The target is a DUF3718 domain-containing protein from Colwelliaceae.

Target sequence: MKVTYYIVFFVFTYTLLPTPSYAFNISKNICEYIAADDKKRLRKLLKQNRLKLRKLFTHISCNADNMLIFAAKRKTNKVGELLVKKLPKEVLKEHLAETESLSPEIATLIKERIK

Starting nanobody, numbered sequentially rather than by an antibody scheme: QVQLQESGGGLVQAGGSLRLSCAASGRTLDDMAVGWFRQAPGTEREFVAAIIEPFDLTYYADSVKGRFTISIDKAKNTVYLQMNSLKPEDTAVYYCAAVSLSRGEGGSEYWGQGTQVTVSS

Computed backbone of the complex, before any changes:
Amino acid sequence: MKVTYYIVFFVFTYTLLPTPSYAFNISKNICEYIAADDKKRLRKLLKQNRLKLRKLFTHISCNADNMLIFAAKRKTNKVGELLVKKLPKEVLKEHLAETESLSPEIATLIKERIK
Amino acid sequence: QVQLQESGGGLVQAGGSLRLSCAASGRTLDDMAVGWFRQAPGTEREFVAAIIEPFDLTYYADSVKGRFTISIDKAKNTVYLQMNSLKPEDTAVYYCAAVSLSRGEGGSEYWGQGTQVTVSS
Repeated sequence: MKVTYYIVFFVFTYTLLPTPSYAFNISKNICEYIAADDKKRLRKLLKQNRLKLRKLFTHISCNADNMLIFAAKRKTNKVGELLVKKLPKEVLKEHLAETESLSPEIATLIKERIK
Repeated sequence: QVQLQESGGGLVQAGGSLRLSCAASGRTLDDMAVGWFRQAPGTEREFVAAIIEPFDLTYYADSVKGRFTISIDKAKNTVYLQMNSLKPEDTAVYYCAAVSLSRGEGGSEYWGQGTQVTVSS
């Protein structure tokens, strides 16, 4: 039983610690958090690196989609709401039509924000 | 396709300084995470430092913090590693590496050939 706790703690410690690949995996991690609708881990990553979503938007793509379209395709509404709150209105307007065809829920949030 | 070429390695006395350069061709480094790794004989390759210029982020291994500084010259498409207060333990082949910030690109990780740094007592 104590050996089991040691093994579990060791695994979690390795997966939570900054590794040599952390800087090289930042794009991968952002896309995984969006795909999993993991707003908490996404916010934590942004806070730890003092990053804003608007700064990432032009540089990060997920399966060749920008973060907003990727969230809409995957219907990840918690992360989608965060994106709609933080992205510039001009970006939201530009993507509204495509977002609506993919996620009515996220598109409703865009319409409410840009009213 | 990105080609990376390191330079600036050599022999230096303990306490001395060197500046490594990593010149890139084929693609600009300003949309990539770029960094340095090192490998001493009989050891695994280890992380040294990285820069993600568009995000104004730098990262350092604990063993080099305060002694090494990573920077980028966008006009020359070159990343530098300024190494001060060098120790014999810093002796290794230093590799430049780069990864695209855009996911979905095939072959997204690029490596240089390495440059030898030797720190004598």

Every structure and binding outcome here comes from computation, not measurement.

## Arg103Val and Gly104Ser

The first mutant alters neighboring residues in the binder's CDR3. Arg103 lies against target Ser27 and Lys28 and shares a backbone hydrogen bond with Ser61, while Gly104 has no lasting contact. Predicted binding is enhanced over the starting design.

Val103 keeps the arginine's contacts, reaches target Cys31 and adds a backbone hydrogen bond to Asn63. Binder Ser102 gains a hydrogen bond to target Ser61, and Ser104 grazes Asn63. Valine favors an extended backbone and may help CDR3 pair with this target loop, although the two edits cannot be credited separately. The mutant becomes the template, the best design so far, on which further edits are made.

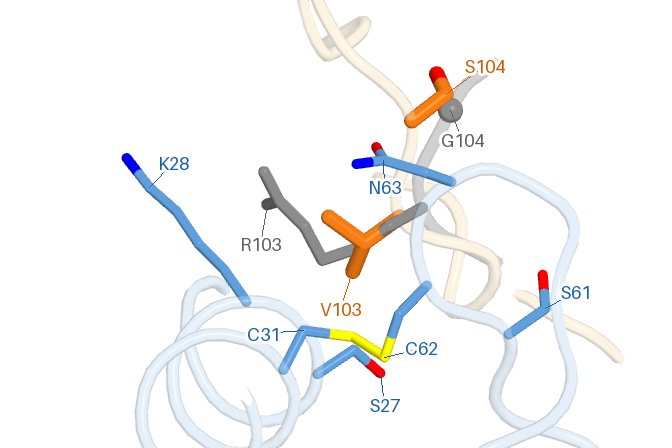
Arg103Val and Gly104Ser beside target Ser27, Lys28, Cys31 and Ser61 to Asn63, with old side chains gray, new ones orange and target residues blue. The close-ups each come from a single predicted structure, whose polar contacts are dashed; the text follows the consensus of the predictions, so the two can differ.

## Leu101Ser

Leu101, in CDR3, makes a hydrogen bond from its backbone to target Ser27. The Leu101Ser mutant is predicted to bind far worse than the template.

It cannot be placed on the target with confidence. Serine offers the same backbone groups, so the loss probably reflects the missing nonpolar side chain, which may hold the loop in position.

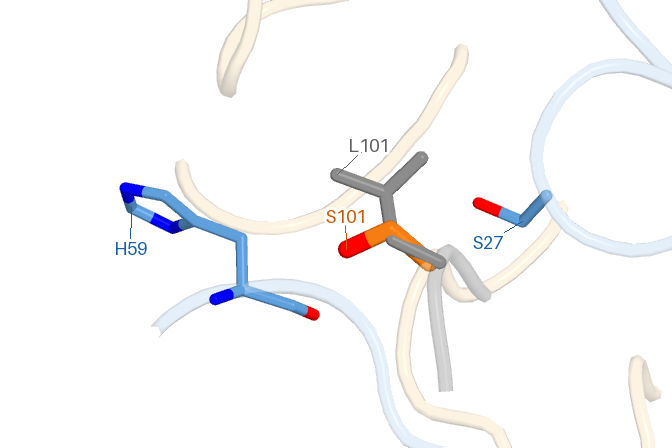
Leu101Ser, overlaid on the template's pose, with target Ser27 and His59.

## Ala33Trp

Ala33, in CDR1, only brushes target Ala23 and Phe24. Its replacement by tryptophan is computed to be strongly unfavorable for binding.

No reliable complex emerges. Target Phe24 is already surrounded by binder side chains, and an indole ring may be too large for the remaining space.

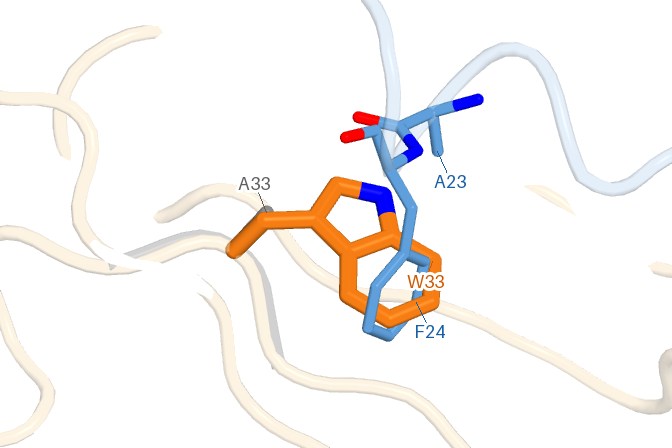
Ala33Trp, superposed on the template's pose, with target Ala23 and Phe24.

## Ala33Pro

Proline now replaces the same alanine at the edge of target Ala23 and Phe24. Compared with the template, Ala33Pro produces much looser predicted binding.

Pro33 does settle against target Phe24, and binder Leu101 gains contact with His59, but binder Tyr59 loses Tyr22. These changes hardly explain so large a decline. Proline's constrained backbone and missing amide hydrogen may disturb CDR1.

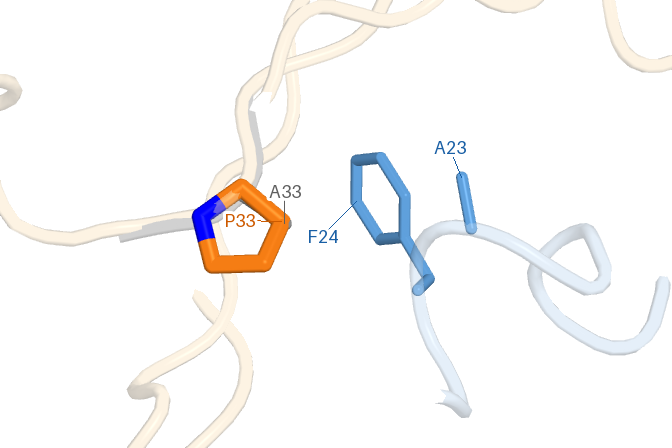
Ala33Pro near target Ala23 and Phe24, with the template laid onto the mutant's pose.

## Ala33Leu

Ala33Leu puts a larger aliphatic group where the binder's alanine skims target Ala23 and Phe24. In the prediction, this mutant performs far worse than the template.

Its binding geometry is unresolved. Leucine suits a phenyl ring chemically, so its shape is the likelier difficulty.

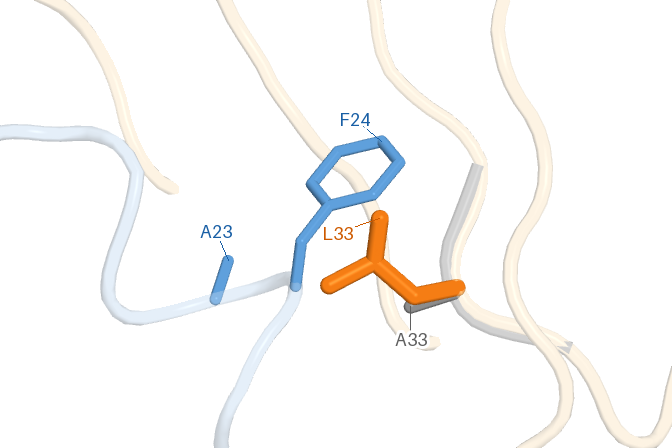
Ala33Leu, placed in the template's pose, with target Ala23 and Phe24.

## Gly35Ser

Gly35, in CDR1, makes glancing contact with target Phe24. The sequence containing Gly35Ser is expected to bind much more loosely.

The model finds no convincing placement for it. Glycine may be valuable for the room it leaves beside the target's ring, where even a serine could intrude.

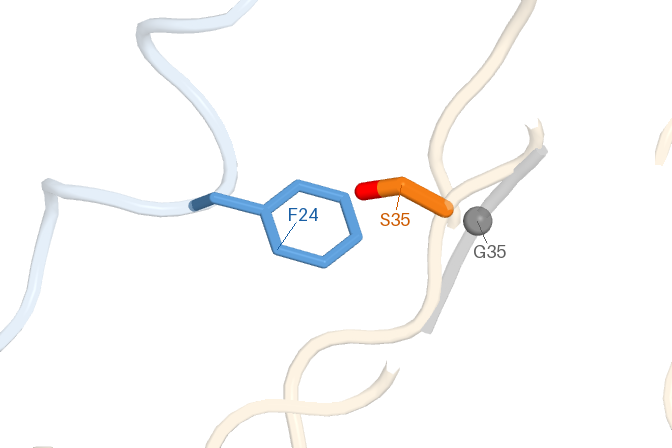
Gly35Ser, overlaid on the template's pose, with target Phe24.

## Val103Gln

Binder Val103 rests on target Ser27, Lys28 and Cys31 and pairs its backbone with Ser61 and Asn63. In mutant Val103Gln, predicted binding is diminished.

Glutamine retains the packing and the Ser61 bond and adds a hydrogen bond to target Ser27, but the backbone bond to Asn63 disappears. The new polar contact apparently does not repay the poorer backbone pairing, and valine stays.

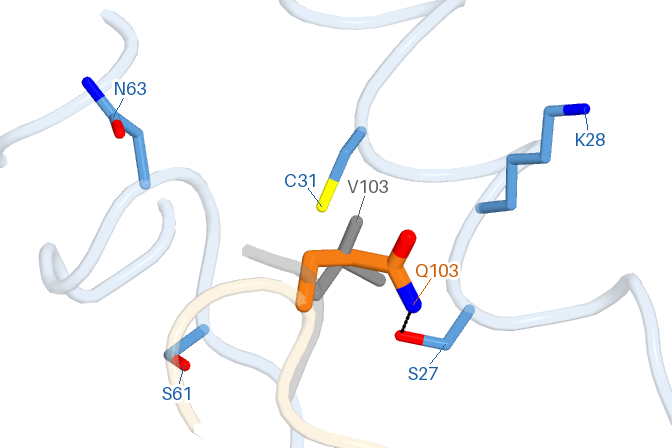
Val103Gln among target Ser27, Lys28, Cys31, Ser61 and Asn63.

## Pro54Gly and Tyr59Phe

Both edits fall in CDR2. Binder Pro54 leans on target His59, while binder Tyr59 lies against target Tyr22 and Ala23 and hydrogen-bonds to Asn49. The double mutant is predicted to bind far worse.

There is no dependable structure to inspect. Glycine may loosen a loop that proline stiffens, and phenylalanine lacks the hydroxyl that presumably bonds to Asn49. Either edit, or both, could be responsible.

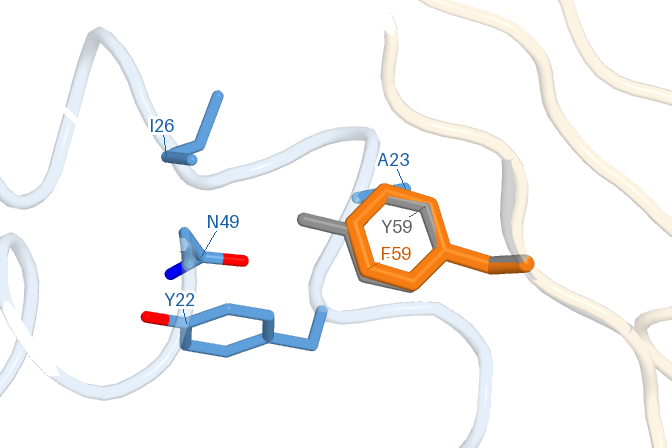
Tyr59Phe, superposed on the template's pose, with target Tyr22, Ala23, Ile26 and Asn49.

## Phe55Leu

Phe55, in CDR2, covers a largely nonpolar patch formed by target Leu51, Leu56, His59 and Ile60. The computed effect of Phe55Leu on binding is favorable.

Leu55 covers less, meeting target Leu56 and His59. Binder Leu101 gains packing against His59 and a backbone hydrogen bond with Ser61, while binder Ala50, Leu57 and Tyr59 lose contact with target Phe24, Asn49 and Tyr22, respectively. A smaller hydrophobic group may let CDR3 settle closer, which would outweigh these losses. Leu55 joins the template.

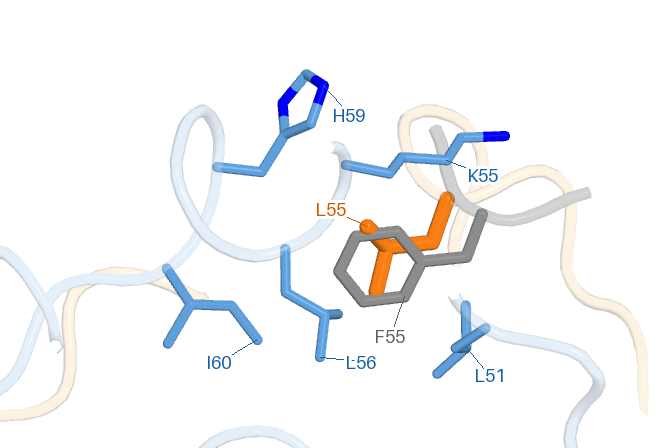
Phe55Leu facing target Leu51, Lys55, Leu56, His59 and Ile60.

## Ile52Leu and Ser104Thr

In this template, Ile52 of CDR2 presses on target Ile26, and Ser104 of CDR3 lightly touches target Asn63. Together, Ile52Leu and Ser104Thr produce looser modelled binding.

Leu52 only skims target Ala23 and Ile26, Thr104 remains marginal at Asn63, and binder Leu101 loses target His59. Moving the branch point at position 52 plausibly spoils a close fit, but the threonine may also contribute. Neither edit is kept.

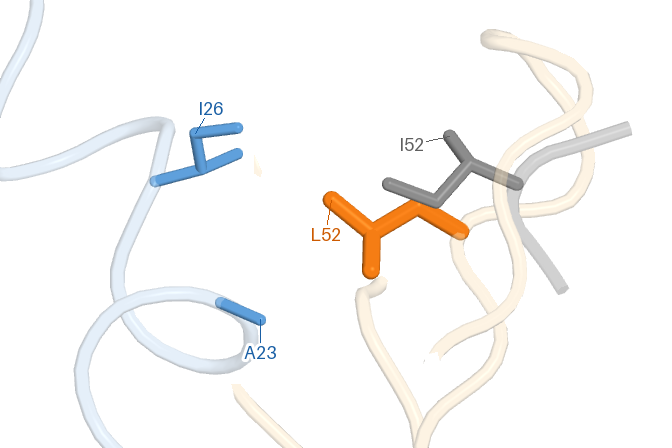
Ile52Leu beside target Ala23 and Ile26.

## Val103Thr

Val103Thr exchanges a methyl group for a hydroxyl where the binder meets target Ser27, Lys28 and Cys31 and bonds to the backbone of Ser61 and Asn63. The mutant is predicted to perform worse than the template.

Thr103 keeps the packing and the Ser61 bond but, like glutamine, lacks the bond to Asn63. Binder Glu105 also loses a backbone bond to that residue. Binder Leu101 trades its bond to target Ser61 for one to Ser27 and reaches Ile60, while Leu57 regains target Asn49. Since threonine has nearly valine's shape, nonpolar character seems to matter as well as branching.

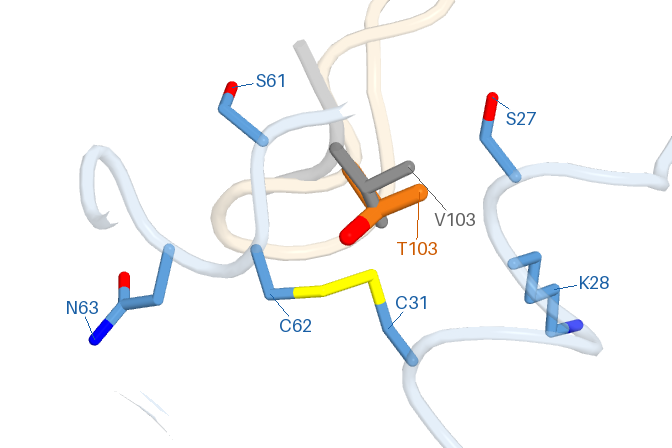
Val103Thr with target Ser27, Lys28, Cys31 and Ser61 to Asn63.

## Gly35Ser with Leu55 present

Gly35Ser is now made in the template carrying Leu55, where the glycine still sits at the fringe of target Phe24. The resulting sequence is expected to bind much more loosely.

Again no trustworthy complex is obtained. The same result in both backgrounds suggests a local need for glycine's small size or backbone freedom.

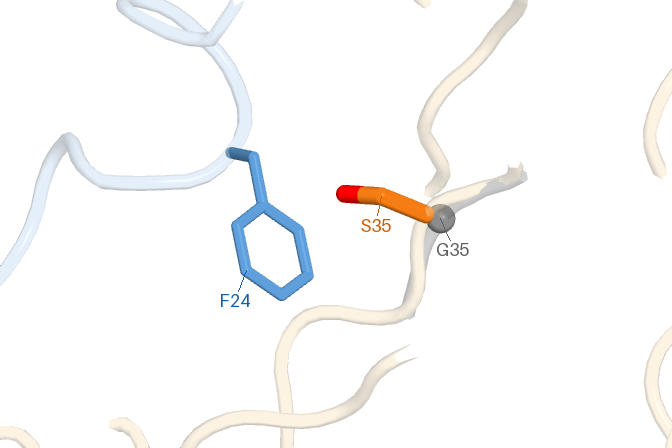
Gly35Ser, laid onto the Leu55 template's pose, with target Phe24.

## Ala33Ile

Binder Ala33 sits against target Phe24 in the current template. In mutant Ala33Ile, predicted binding is enhanced.

Ile33 maintains that contact, while the binder's framework residue Phe47 gains target Ala23 and Phe24, and binder Ala50 recovers Phe24. Isoleucine branches next to the backbone and may complete the pocket around the ring in a way that tryptophan, proline and leucine do not, although those edits were made in an earlier template. Ile33 is carried forward.

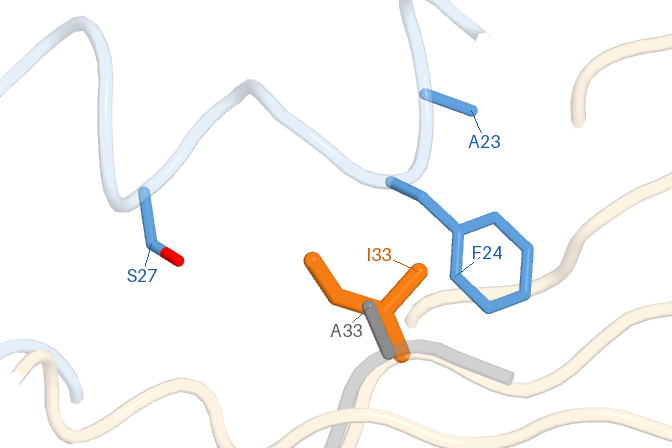
Ala33Ile beside target Ala23, Phe24 and Ser27.

## Ser102Arg

Ser102, in CDR3, hydrogen-bonds to target Ser61. The Ser102Arg mutant is predicted to bind about as well as the template.

Arginine gives up the bond and merely grazes Ser61, which suggests that this bond contributes little. The template keeps serine.

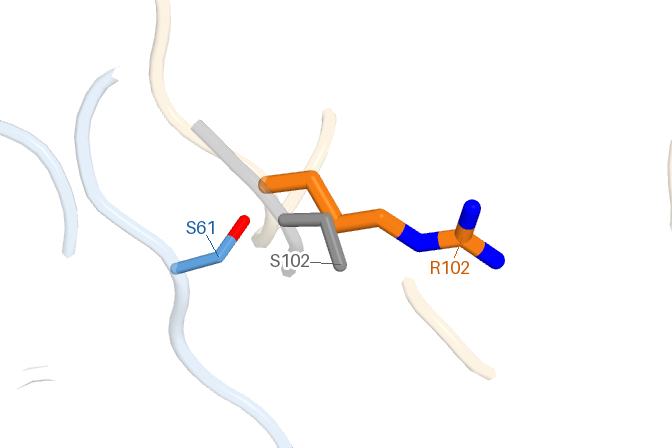
Ser102Arg next to target Ser61.

## Gly107Ser

Gly107 lies farther along CDR3 and has no persistent partner on the target. The computed effect of Gly107Ser on binding is roughly neutral.

Serine finds no partner either, and binder Tyr59 loses contact with target Ile26 at no evident cost. The position probably tolerates the edit because it lies outside the interface. The template is unchanged.

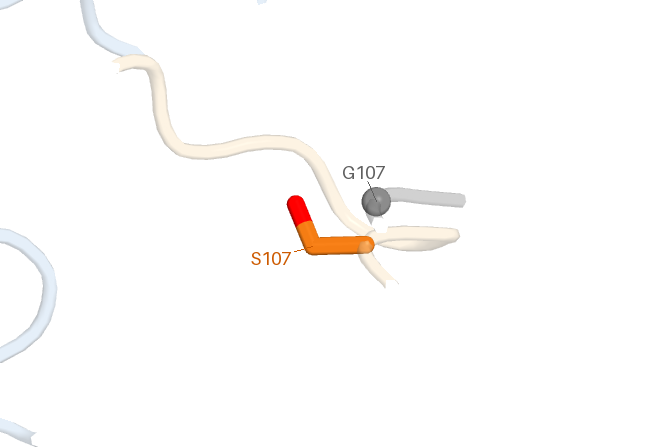
Gly107Ser, with no target residue near enough to be drawn.

## Ile33Met and Leu57Val

Binder Ile33 abuts target Phe24, and Leu57 of CDR2 rests on target Asn49 and Leu51. Compared with the template, Ile33Met with Leu57Val produces much looser predicted binding.

The binder shifts on the target. Met33 touches target Phe24 and Ile26, but the shorter Val57 scarcely reaches Asn49 and Leu51. Binder Val99 gains target Asn25, and Ser100 makes a backbone bond to Ser27. Meanwhile binder Phe47 loses target Ala23 and Phe24, and Leu55 loses Leu51. The new contacts seem a poor exchange for that nonpolar packing, though neither edit can be singled out.

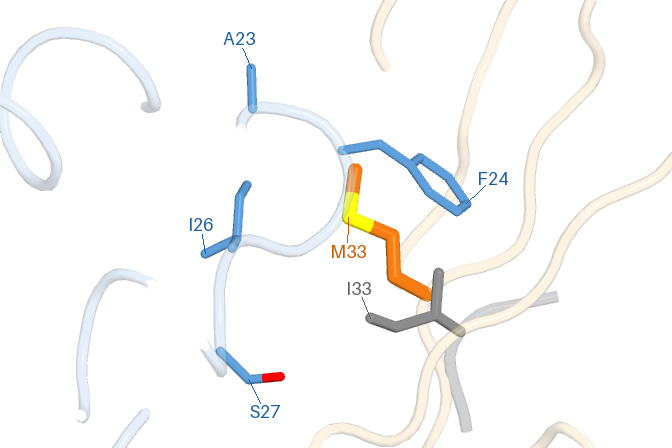
Ile33Met with target Ala23, Phe24, Ile26 and Ser27.

## Glu109Asp

Glu109Asp shortens an acidic CDR3 side chain that has no stable contact with the target. The mutant is modelled to perform on par with the template.

Aspartate likewise stays unengaged and preserves the charge, which probably explains the indifference. Glutamate is retained.

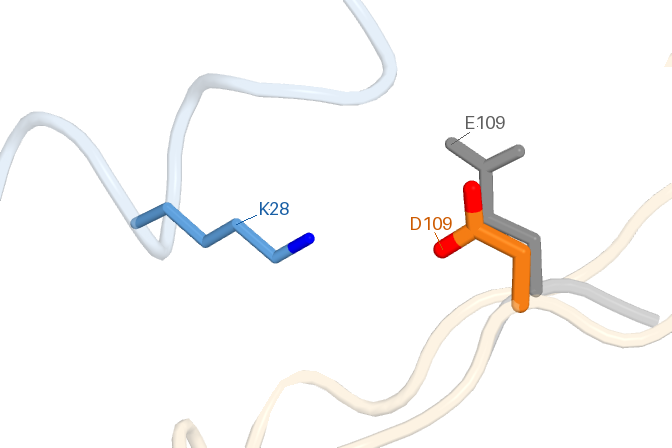
Glu109Asp with target Lys28.

## Ile33Leu

Ile33Leu replaces the binder's isoleucine, which lies against target Phe24, with its isomer. This sequence is expected to bind much more loosely.

As with leucine in the earlier template, no well-defined complex is found. The side chains match in size and nearly in hydrophobicity, so the position of the branch is the likely distinction.

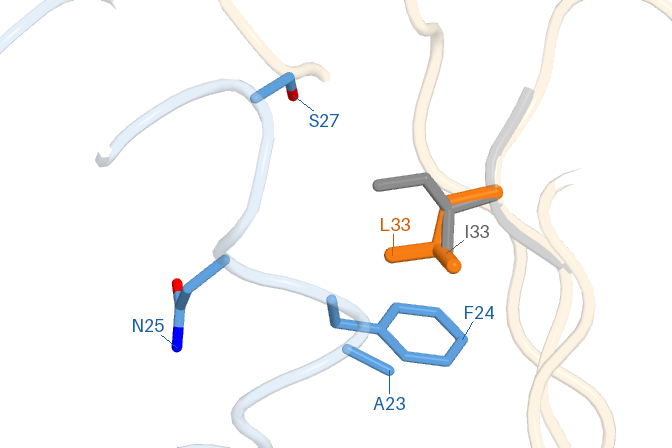
Ile33Leu, overlaid on the template's pose, with target Ala23, Phe24, Asn25 and Ser27.

## Ile33Ala and Leu57Lys

These edits restore alanine where binder Ile33 meets target Phe24 and introduce a charge where binder Leu57 meets target Asn49 and Leu51. Predicted binding is diminished.

Lys57 stays against Leu51 and hydrogen-bonds to the backbone of target Asn49 and Arg50. Ala33, however, hardly reaches Phe24, and binder Phe47 and Ala50 lose the contacts that arrived with isoleucine. Reversing Ala33Ile could account for the decline, leaving the lysine's own effect unknown.

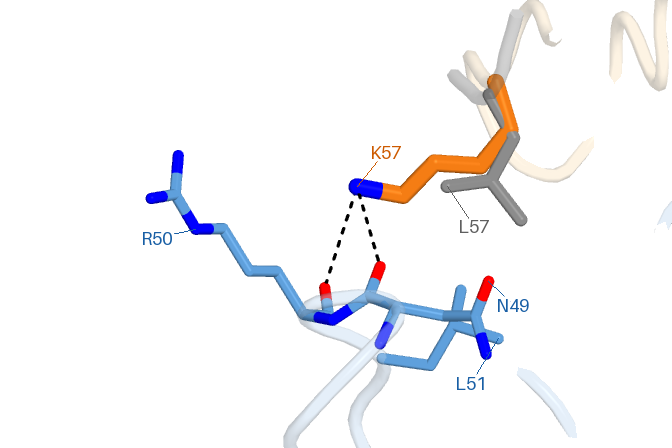
Leu57Lys beside target Asn49, Arg50 and Leu51.

## What the target asks of a binder

The best design overall carries Ala33Ile, Phe55Leu, Arg103Val and Gly104Ser. It is predicted to bind far better than the starting nanobody, and its interface is modelled with confidence.

Final sequence: QVQLQESGGGLVQAGGSLRLSCAASGRTLDDMIVGWFRQAPGTEREFVAAIIEPLDLTYYADSVKGRFTISIDKAKNTVYLQMNSLKPEDTAVYYCAAVSLSVSEGGSEYWGQGTQVTVSS

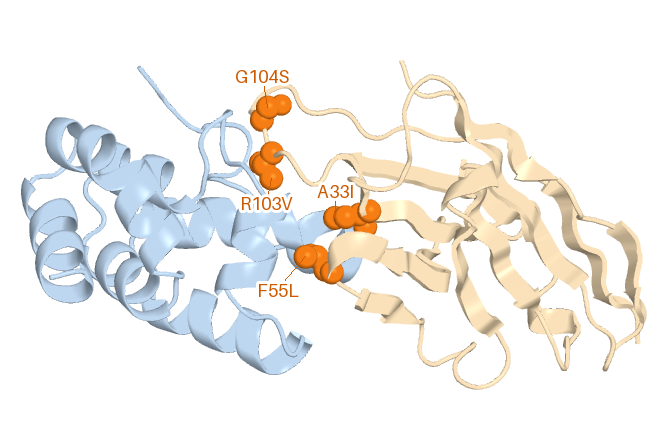
The final complex, with the target pale blue, the binder pale orange and the side chains that differ from the start as orange spheres.

The predictions favor a closely fitted nonpolar pocket for target Phe24, built from binder Ile33, Phe37, Phe47, Ala50, Ala97 and Val99. Isoleucine is the best residue tried at position 33, with alanine a weaker alternative, and position 35 is best left as glycine.

In CDR2, they favor nonpolar contact from Pro54, Leu55 and Leu57 across target Leu51, Leu56 and His59, with leucine preferred to phenylalanine at 55. Binder Tyr59 supplies a ring against target Tyr22, Ala23 and Ile26 and a hydrogen bond to Asn49. The case for keeping Ile52, Pro54, Leu57 and Tyr59 is less certain, because each is changed only alongside another edit.

In CDR3, they favor Leu101 against target His59 and Ile60, and a compact, nonpolar Val103 that lies on target Ser27, Lys28 and Cys31 while pairing its backbone with Ser61 and Asn63. Binder positions 102, 107 and 109 tolerate the edits tried.

The predictions argue against tryptophan, proline or leucine at binder position 33, serine at 35 or 101, and glutamine or threonine at 103. On this target, they appear to reward nonpolar fit and backbone pairing more than added bulk or extra side-chain hydrogen bonds.